# Substitutions in a minibinder against an antirestriction protein

The target is an antirestriction protein from Betaproteobacteria.

Target sequence: MGEASPVPSPVHTAPGAITCSVVPGDERLKFLPRVFGRRYIQGETAVFTWMRRLCRNYKGGFWDFVDLSNGGFYLRLVRDEPLAICVSTNDYVGAMSADAASIVVSLFAINELLFDGAHELDDAYYALRDYAMQHTECREILRAID

Starting binder: MSKKEILLEQIEQLLEQAKKLSDDEFLRAALEITSYYGDDEDFEEILNAANKKEIYDKLKELYDKIKKELEQ

Predicted structure:
Amino acid sequence: MGEASPVPSPVHTAPGAITCSVVPGDERLKFLPRVFGRRYIQGETAVFTWMRRLCRNYKGGFWDFVDLSNGGFYLRLVRDEPLAICVSTNDYVGAMSADAASIVVSLFAINELLFDGAHELDDAYYALRDYAMQHTECREILRAID
Amino acid sequence: MSKKEILLEQIEQLLEQAKKLSDDEFLRAALEITSYYGDDEDFEEILNAANKKEIYDKLKELYDKIKKELEQ
């Protein structure tokens, strides 16, 4: 892994750890075009559609835009209560935090665009999957996307 | 109408509205237009523009380019 940061005192993370940062309000408008490229309208629609599909009681809400230190990204529903997630294709049924559910939904959305030919998103998919592997709810996330 | 003809029309309309639109509204419209009707380079040039003036100038350059292409 190439070091993108020029910081010689690694006080932020251990080698290999993936950090996240929420995109500030004045930078939100360019986030989706940057991470999804020209398909950004399709990408946004896919994320929200997957959340509605997987979480039947989802009624909308505010979403943070999240950059990952390894080049990945995801959209994160800002919600304190756990969400009930149901994935019919692999029979997963479970509850997870809104953050974990958002990672699941973002992985499904990016994968949908990959299947439609957006091969430029291949690195983003695996970067987000690597982030999921370090998540405290890793087991639930991986079972949901299996 | 061809994709290039739609692009030309959409750019013209957006440039006419520039003074009435906020910086964010103008950027959002420019990204949508180039996403649907431009090519990858057109889209990326708008995305990488530093401010409304740069977006305006890039759209004007794109307009002139497409108009010239349609006249050939």

All structures and effects described here come from computational prediction, not from measurement.

## Binder helices facing target L29 to I41

Round 1 applies K3Y+L31I to the starting design, the initial template. Binder K3 lies near the like-charged target R38, and L31 rests against target P33. The result is a large predicted loss. I31 touches P33 and Y40, Y3 has no steady partner, and binder D40 stops resting against R38. Isoleucine's branching may fit poorly, though either substitution could be responsible.

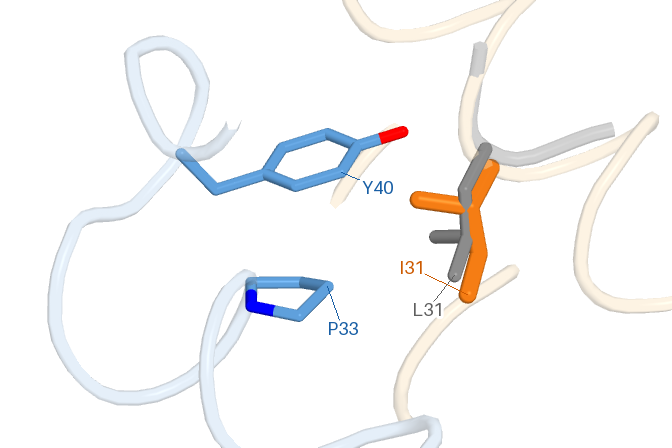
L31I beside target P33 and Y40, with the old side chain gray, the new one orange and target residues blue. These views use one predicted model apiece and draw its polar contacts as dashes; a bond that most other predictions lack is treated as absent in the text.

Round 2 makes S35A+Y36E. Binder S35 has a backbone hydrogen bond with target R38, and Y36 leans on target I41. The pair is predicted to strengthen binding and is carried into the template. A35 keeps the bond and adds close contact with R38, which E36 only grazes. Alanine's helix preference or glutamate's charge near arginine may help.

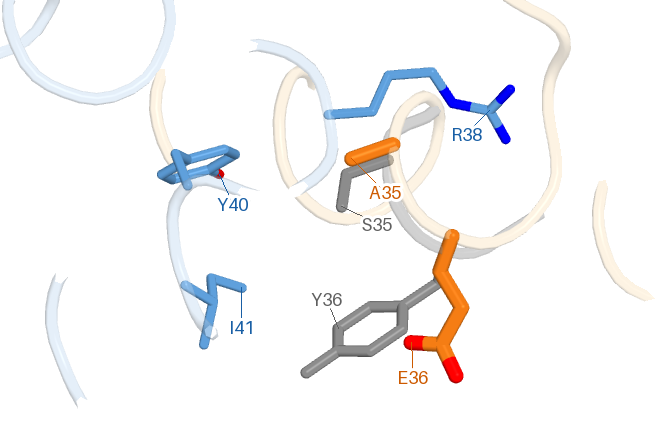
S35A+Y36E with target R38, Y40 and I41.

Round 3 tests R28Y+F43V. Binder R28 brushes target L29 and Y40, while F43 nestles among target P33, G37, R38 and Y40. The variant is predicted to bind far worse and cannot be placed reliably. Valine may be too small to fill the ring's site.

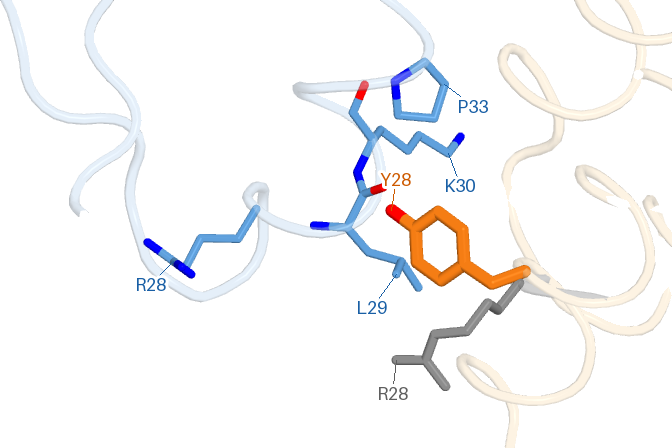
R28Y, overlaid on the template's pose, near target L29, K30 and P33.

In round 4, E32D+L47F replaces two residues with backbone hydrogen bonds: E32 to target Y40, and L47 to target K30. L47 also lies against K30 and P33. A large predicted loss follows. Both bonds survive and F47 additionally reaches target R34, so the contacts do not explain it.

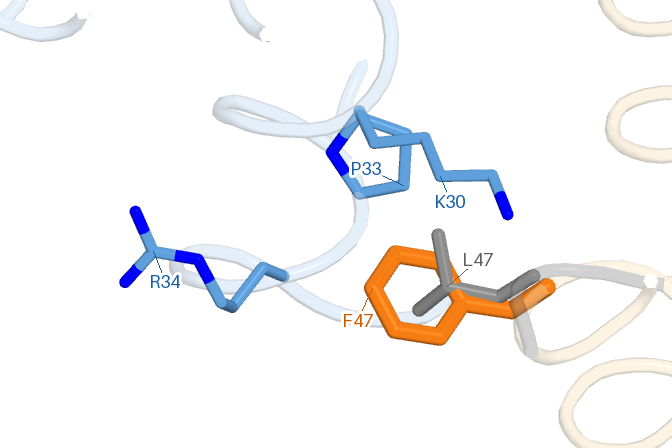
L47F against target K30, P33 and R34.

Round 5, L27A+F43Y, alters binder L27, which covers target L29 and K30, and F43 in its site between target P33 and Y40. This is a much poorer predicted binder, with no dependable placement. Alanine gives up nonpolar surface, and tyrosine's hydroxyl may be awkward to accommodate.

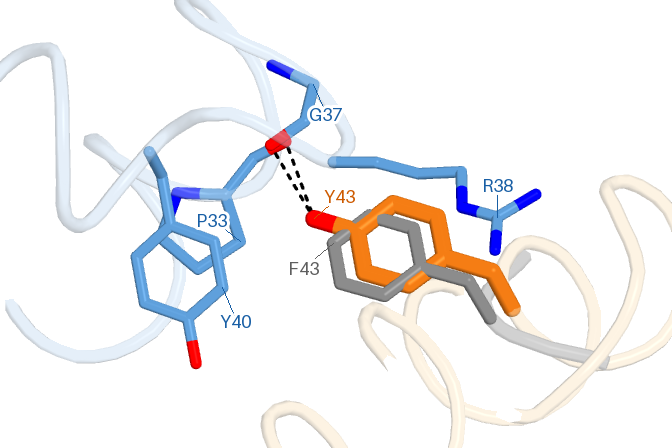
F43Y with target P33, G37, R38 and Y40.

Round 6 introduces F43L+L47M at two helix 3 residues that both touch target P33. Predicted binding weakens sharply, and the binder's position becomes uncertain. Both replacements are nonpolar, suggesting that shape matters as well as hydrophobicity.

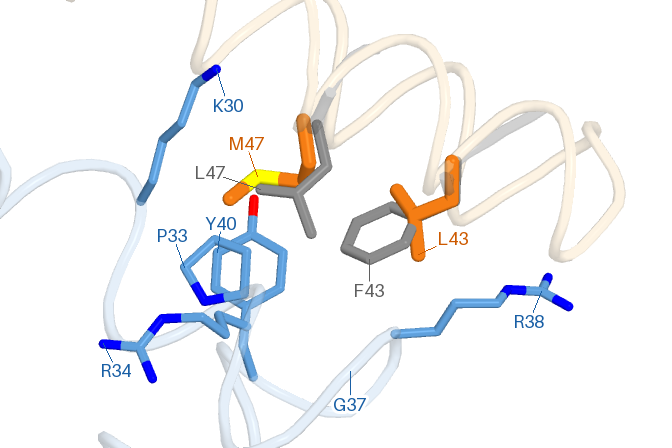
F43L+L47M, overlaid on the template's pose, with target K30, P33, R34, G37, R38 and Y40.

## Contacts around target R38 and Y40

Round 7 combines E32D+T34N. E32 bonds through the backbone with target Y40, and T34 skims target R38. The combination is predicted to bind worse. D32 adds a hydrogen bond to Y40, which binder R28 and L31 now also touch, while N34 stays peripheral. The lower helix propensity of aspartate may offset these contacts.

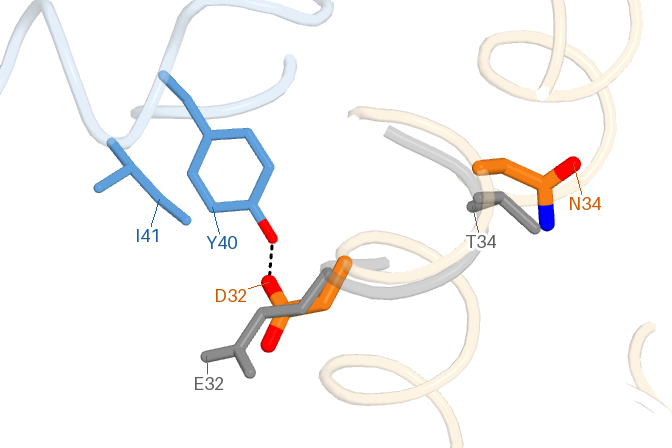
E32D+T34N near target Y40 and I41.

Round 8 makes D40E+F43Y. Binder D40 forms a salt bridge with target R38, beside the site F43 occupies. The predicted loss is large. Y43 hydrogen-bonds to the backbone of target P33 and G37, but the binder shifts and E40 loses the salt bridge. The longer acid or the added hydroxyl may disturb a close fit.

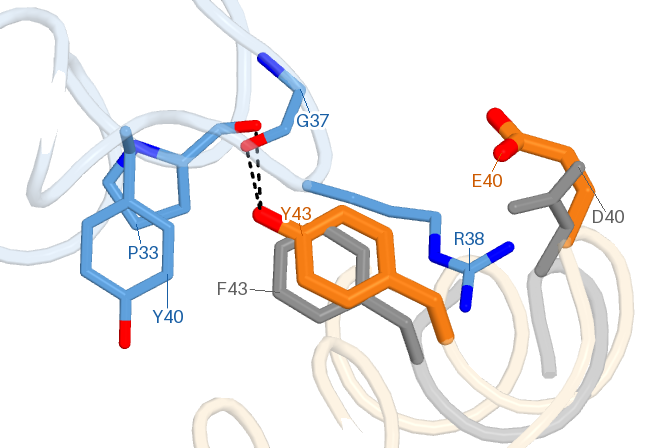
D40E+F43Y with target P33, G37, R38 and Y40.

In round 9, R28K+D39T changes two marginal contacts, R28 with target L29 and Y40, and D39 with target R38. Predicted binding is essentially unchanged, and the template stays. K28 settles against L29 and T39 remains marginal. Near R38, binder D40 gains close contact as A35 loses it, perhaps an even trade.

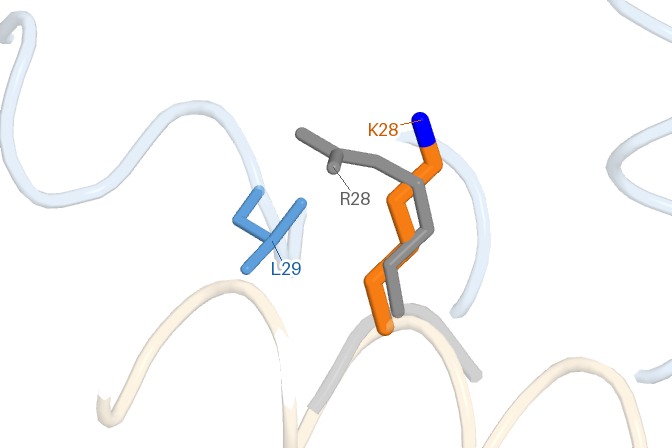
R28K next to target L29.

Round 10 tests T34D+L47I, where T34 grazes target R38 and L47 meets target K30 and P33. The pair is predicted to weaken binding greatly, leaving no reliable arrangement. Isoleucine's branch near the backbone could spoil the fit, or aspartate could destabilize helix 2.

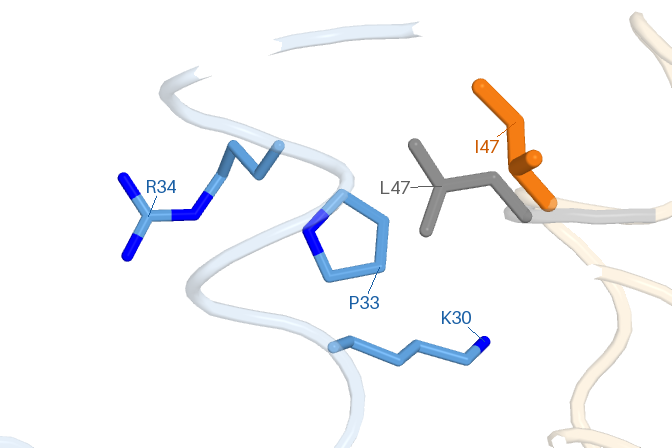
L47I, overlaid on the template's pose, by target K30, P33 and R34.

## The target L29 patch and the binder's loops

Round 11 applies D24E+G38R. Binder D24 touches target L29, and binder G38, in a loop, has a backbone hydrogen bond with target R38. The variant is a far poorer predicted binder, and its docking is uncertain. The new arginine may repel the target's, or the loop may need glycine's flexibility.

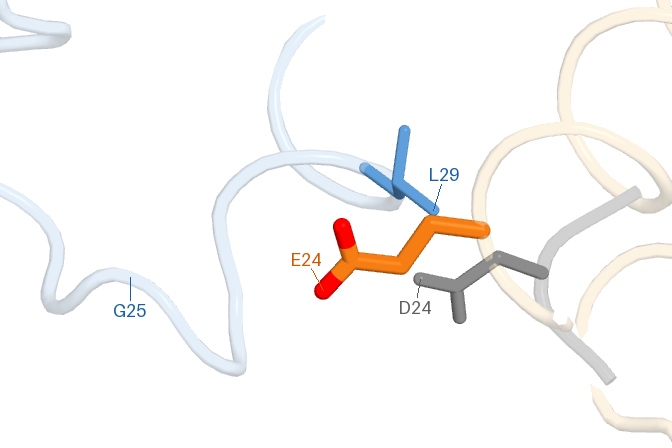
D24E near target G25 and L29.

Round 12 brings L27F+A49R. L27 sits against target L29 and K30, and A49 has a backbone hydrogen bond with K30. Again the predicted loss is large. Both new residues keep these contacts, leaving the cause unclear, though a bulkier ring or a positive charge near K30 could be unfavorable.

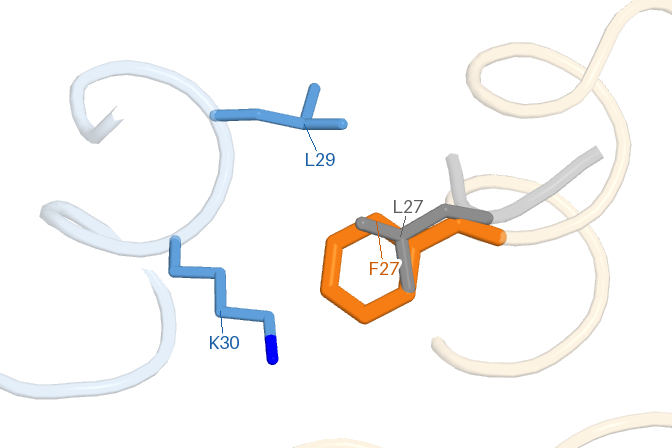
L27F against target L29 and K30.

Round 13, R28F+A49Q, replaces R28, lightly touching target L29 and Y40, and A49, bonded to target K30. It gives a predicted loss. F28 spreads over L29, P33 and Y40, and Q49 keeps the backbone bond, so the contacts offer no explanation.

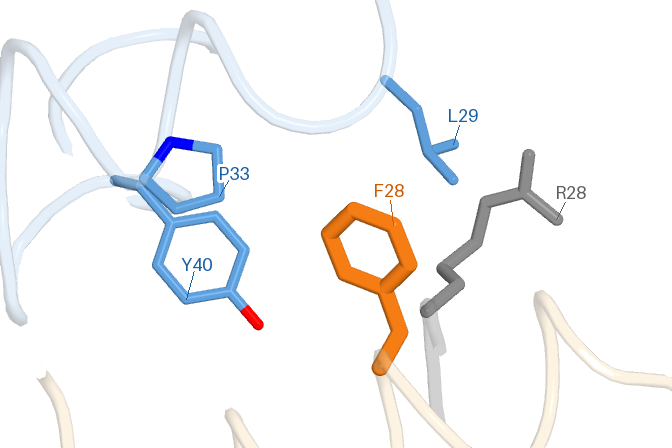
R28F with target L29, P33 and Y40.

Round 14 makes T34E+G38S beside target R38, which T34 brushes and binder G38 engages through the backbone. Binding is predicted to be far worse, with no trustworthy placement. As in round 11, the loop may depend on a conformation that glycine adopts most easily.

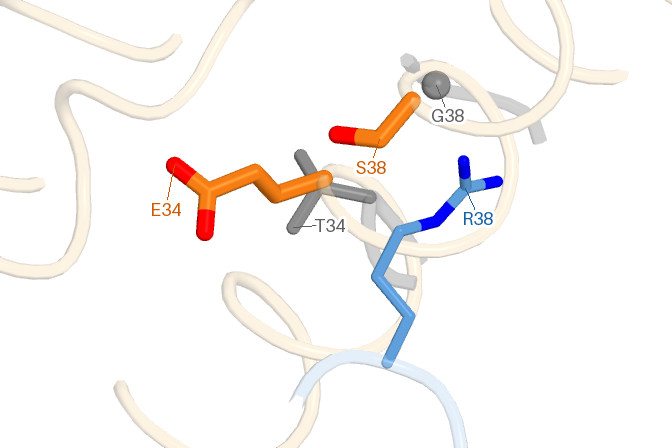
T34E+G38S, overlaid on the template's pose, near target R38.

## The helical face and positions away from it

Round 15 introduces E32K+K58A. E32 has its backbone bond with target Y40, while K58 in helix 4 has no steady target contact. The result is a predicted gain, and both substitutions enter the template. K32 retains the bond and reaches target I41, while A58 stays clear of the target. Lysine's long aliphatic stem plausibly suits I41, although its effect is not isolated.

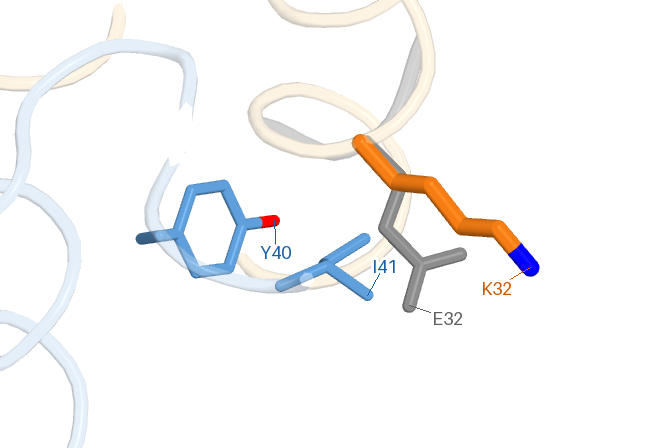
E32K beside target Y40 and I41.

Round 16 tests L27V+L47Q. L27 contacts target L29 and K30, and L47 in this template contacts target K30, P33 and R34. The substitutions are predicted to weaken binding severely, and no clear binding mode emerges. A shorter side chain and a polar one probably cover this patch less well than two leucines.

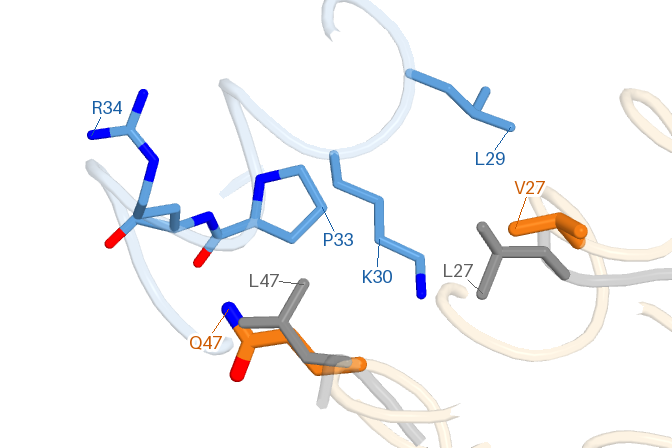
L27V+L47Q with target L29, K30, P33 and R34.

In round 17, A50K+E71A changes two binder residues without steady target contacts. Predicted binding stays about level, and the template is kept. Neither replacement engages the target, which likely accounts for the indifference.

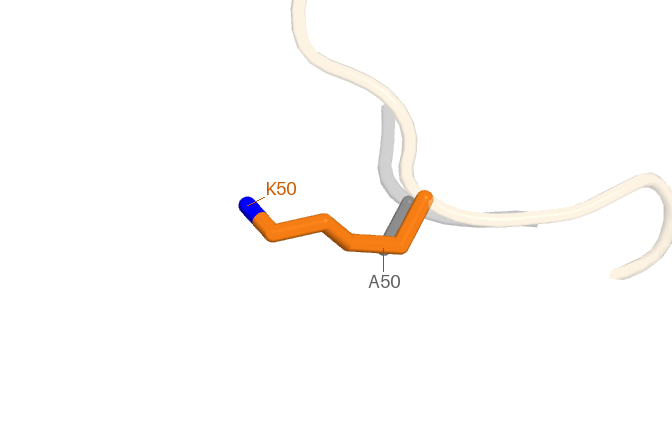
A50K, with no target residue close enough to be drawn.

Round 18 applies L31M+F43L. Both original residues touch target P33, and F43 also meets G37, R38 and Y40. The variant is predicted to bind worse. M31 keeps P33, but L43 no longer reaches Y40, and binder A35 loses its backbone bond with R38. Leucine may fill the site less completely than phenylalanine.

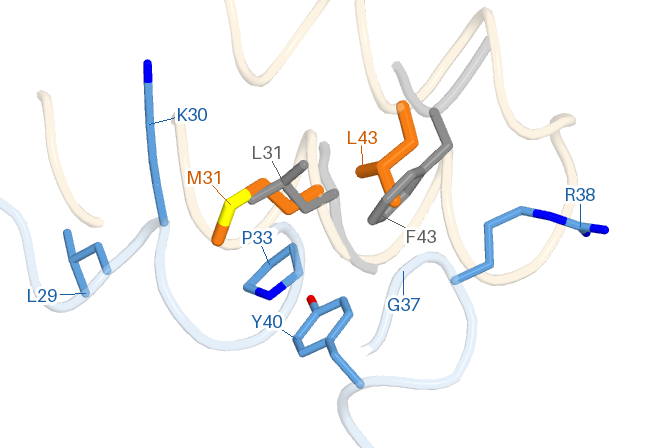
L31M+F43L among target L29, K30, P33, G37, R38 and Y40.

## What the predictions favor

The best design comes from round 15 and carries S35A+Y36E+E32K+K58A. It is predicted to bind far better than the start, with a confidently modelled interface.

Final binder: MSKKEILLEQIEQLLEQAKKLSDDEFLRAALKITAEYGDDEDFEEILNAANKKEIYDALKELYDKIKKELEQ

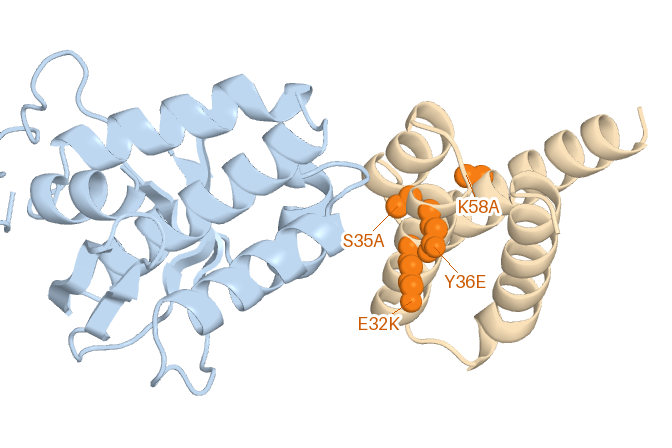
The final complex, with the target pale blue, the binder pale orange and side chains that differ from the start as orange spheres.

Every round pairs two substitutions, so individual preferences are inferred. The predictions favor a closely fitted nonpolar face: binder F43 among target P33, G37, R38 and Y40, with leucines at binder 27, 31 and 47 covering target L29, K30, P33 and R34. Every variant altering one of these four is a poorer predicted binder, even with conservative replacements.

Around this core, the predictions favor a small A35, a flexible G38 and a short acidic D40 at target R38, with binder E36 nearby. They also favor a long K32 reaching target I41, and the small A49 with its backbone bond to target K30. Binder positions 39, 50 and 71 appear tolerant, and position 28 accepts lysine. The changes to avoid are reshaping the core, replacing the loop glycine, and putting aromatics at binder 28, aspartate at 32 or polar substitutes at 34. Extra contacts alone do not ensure a predicted gain.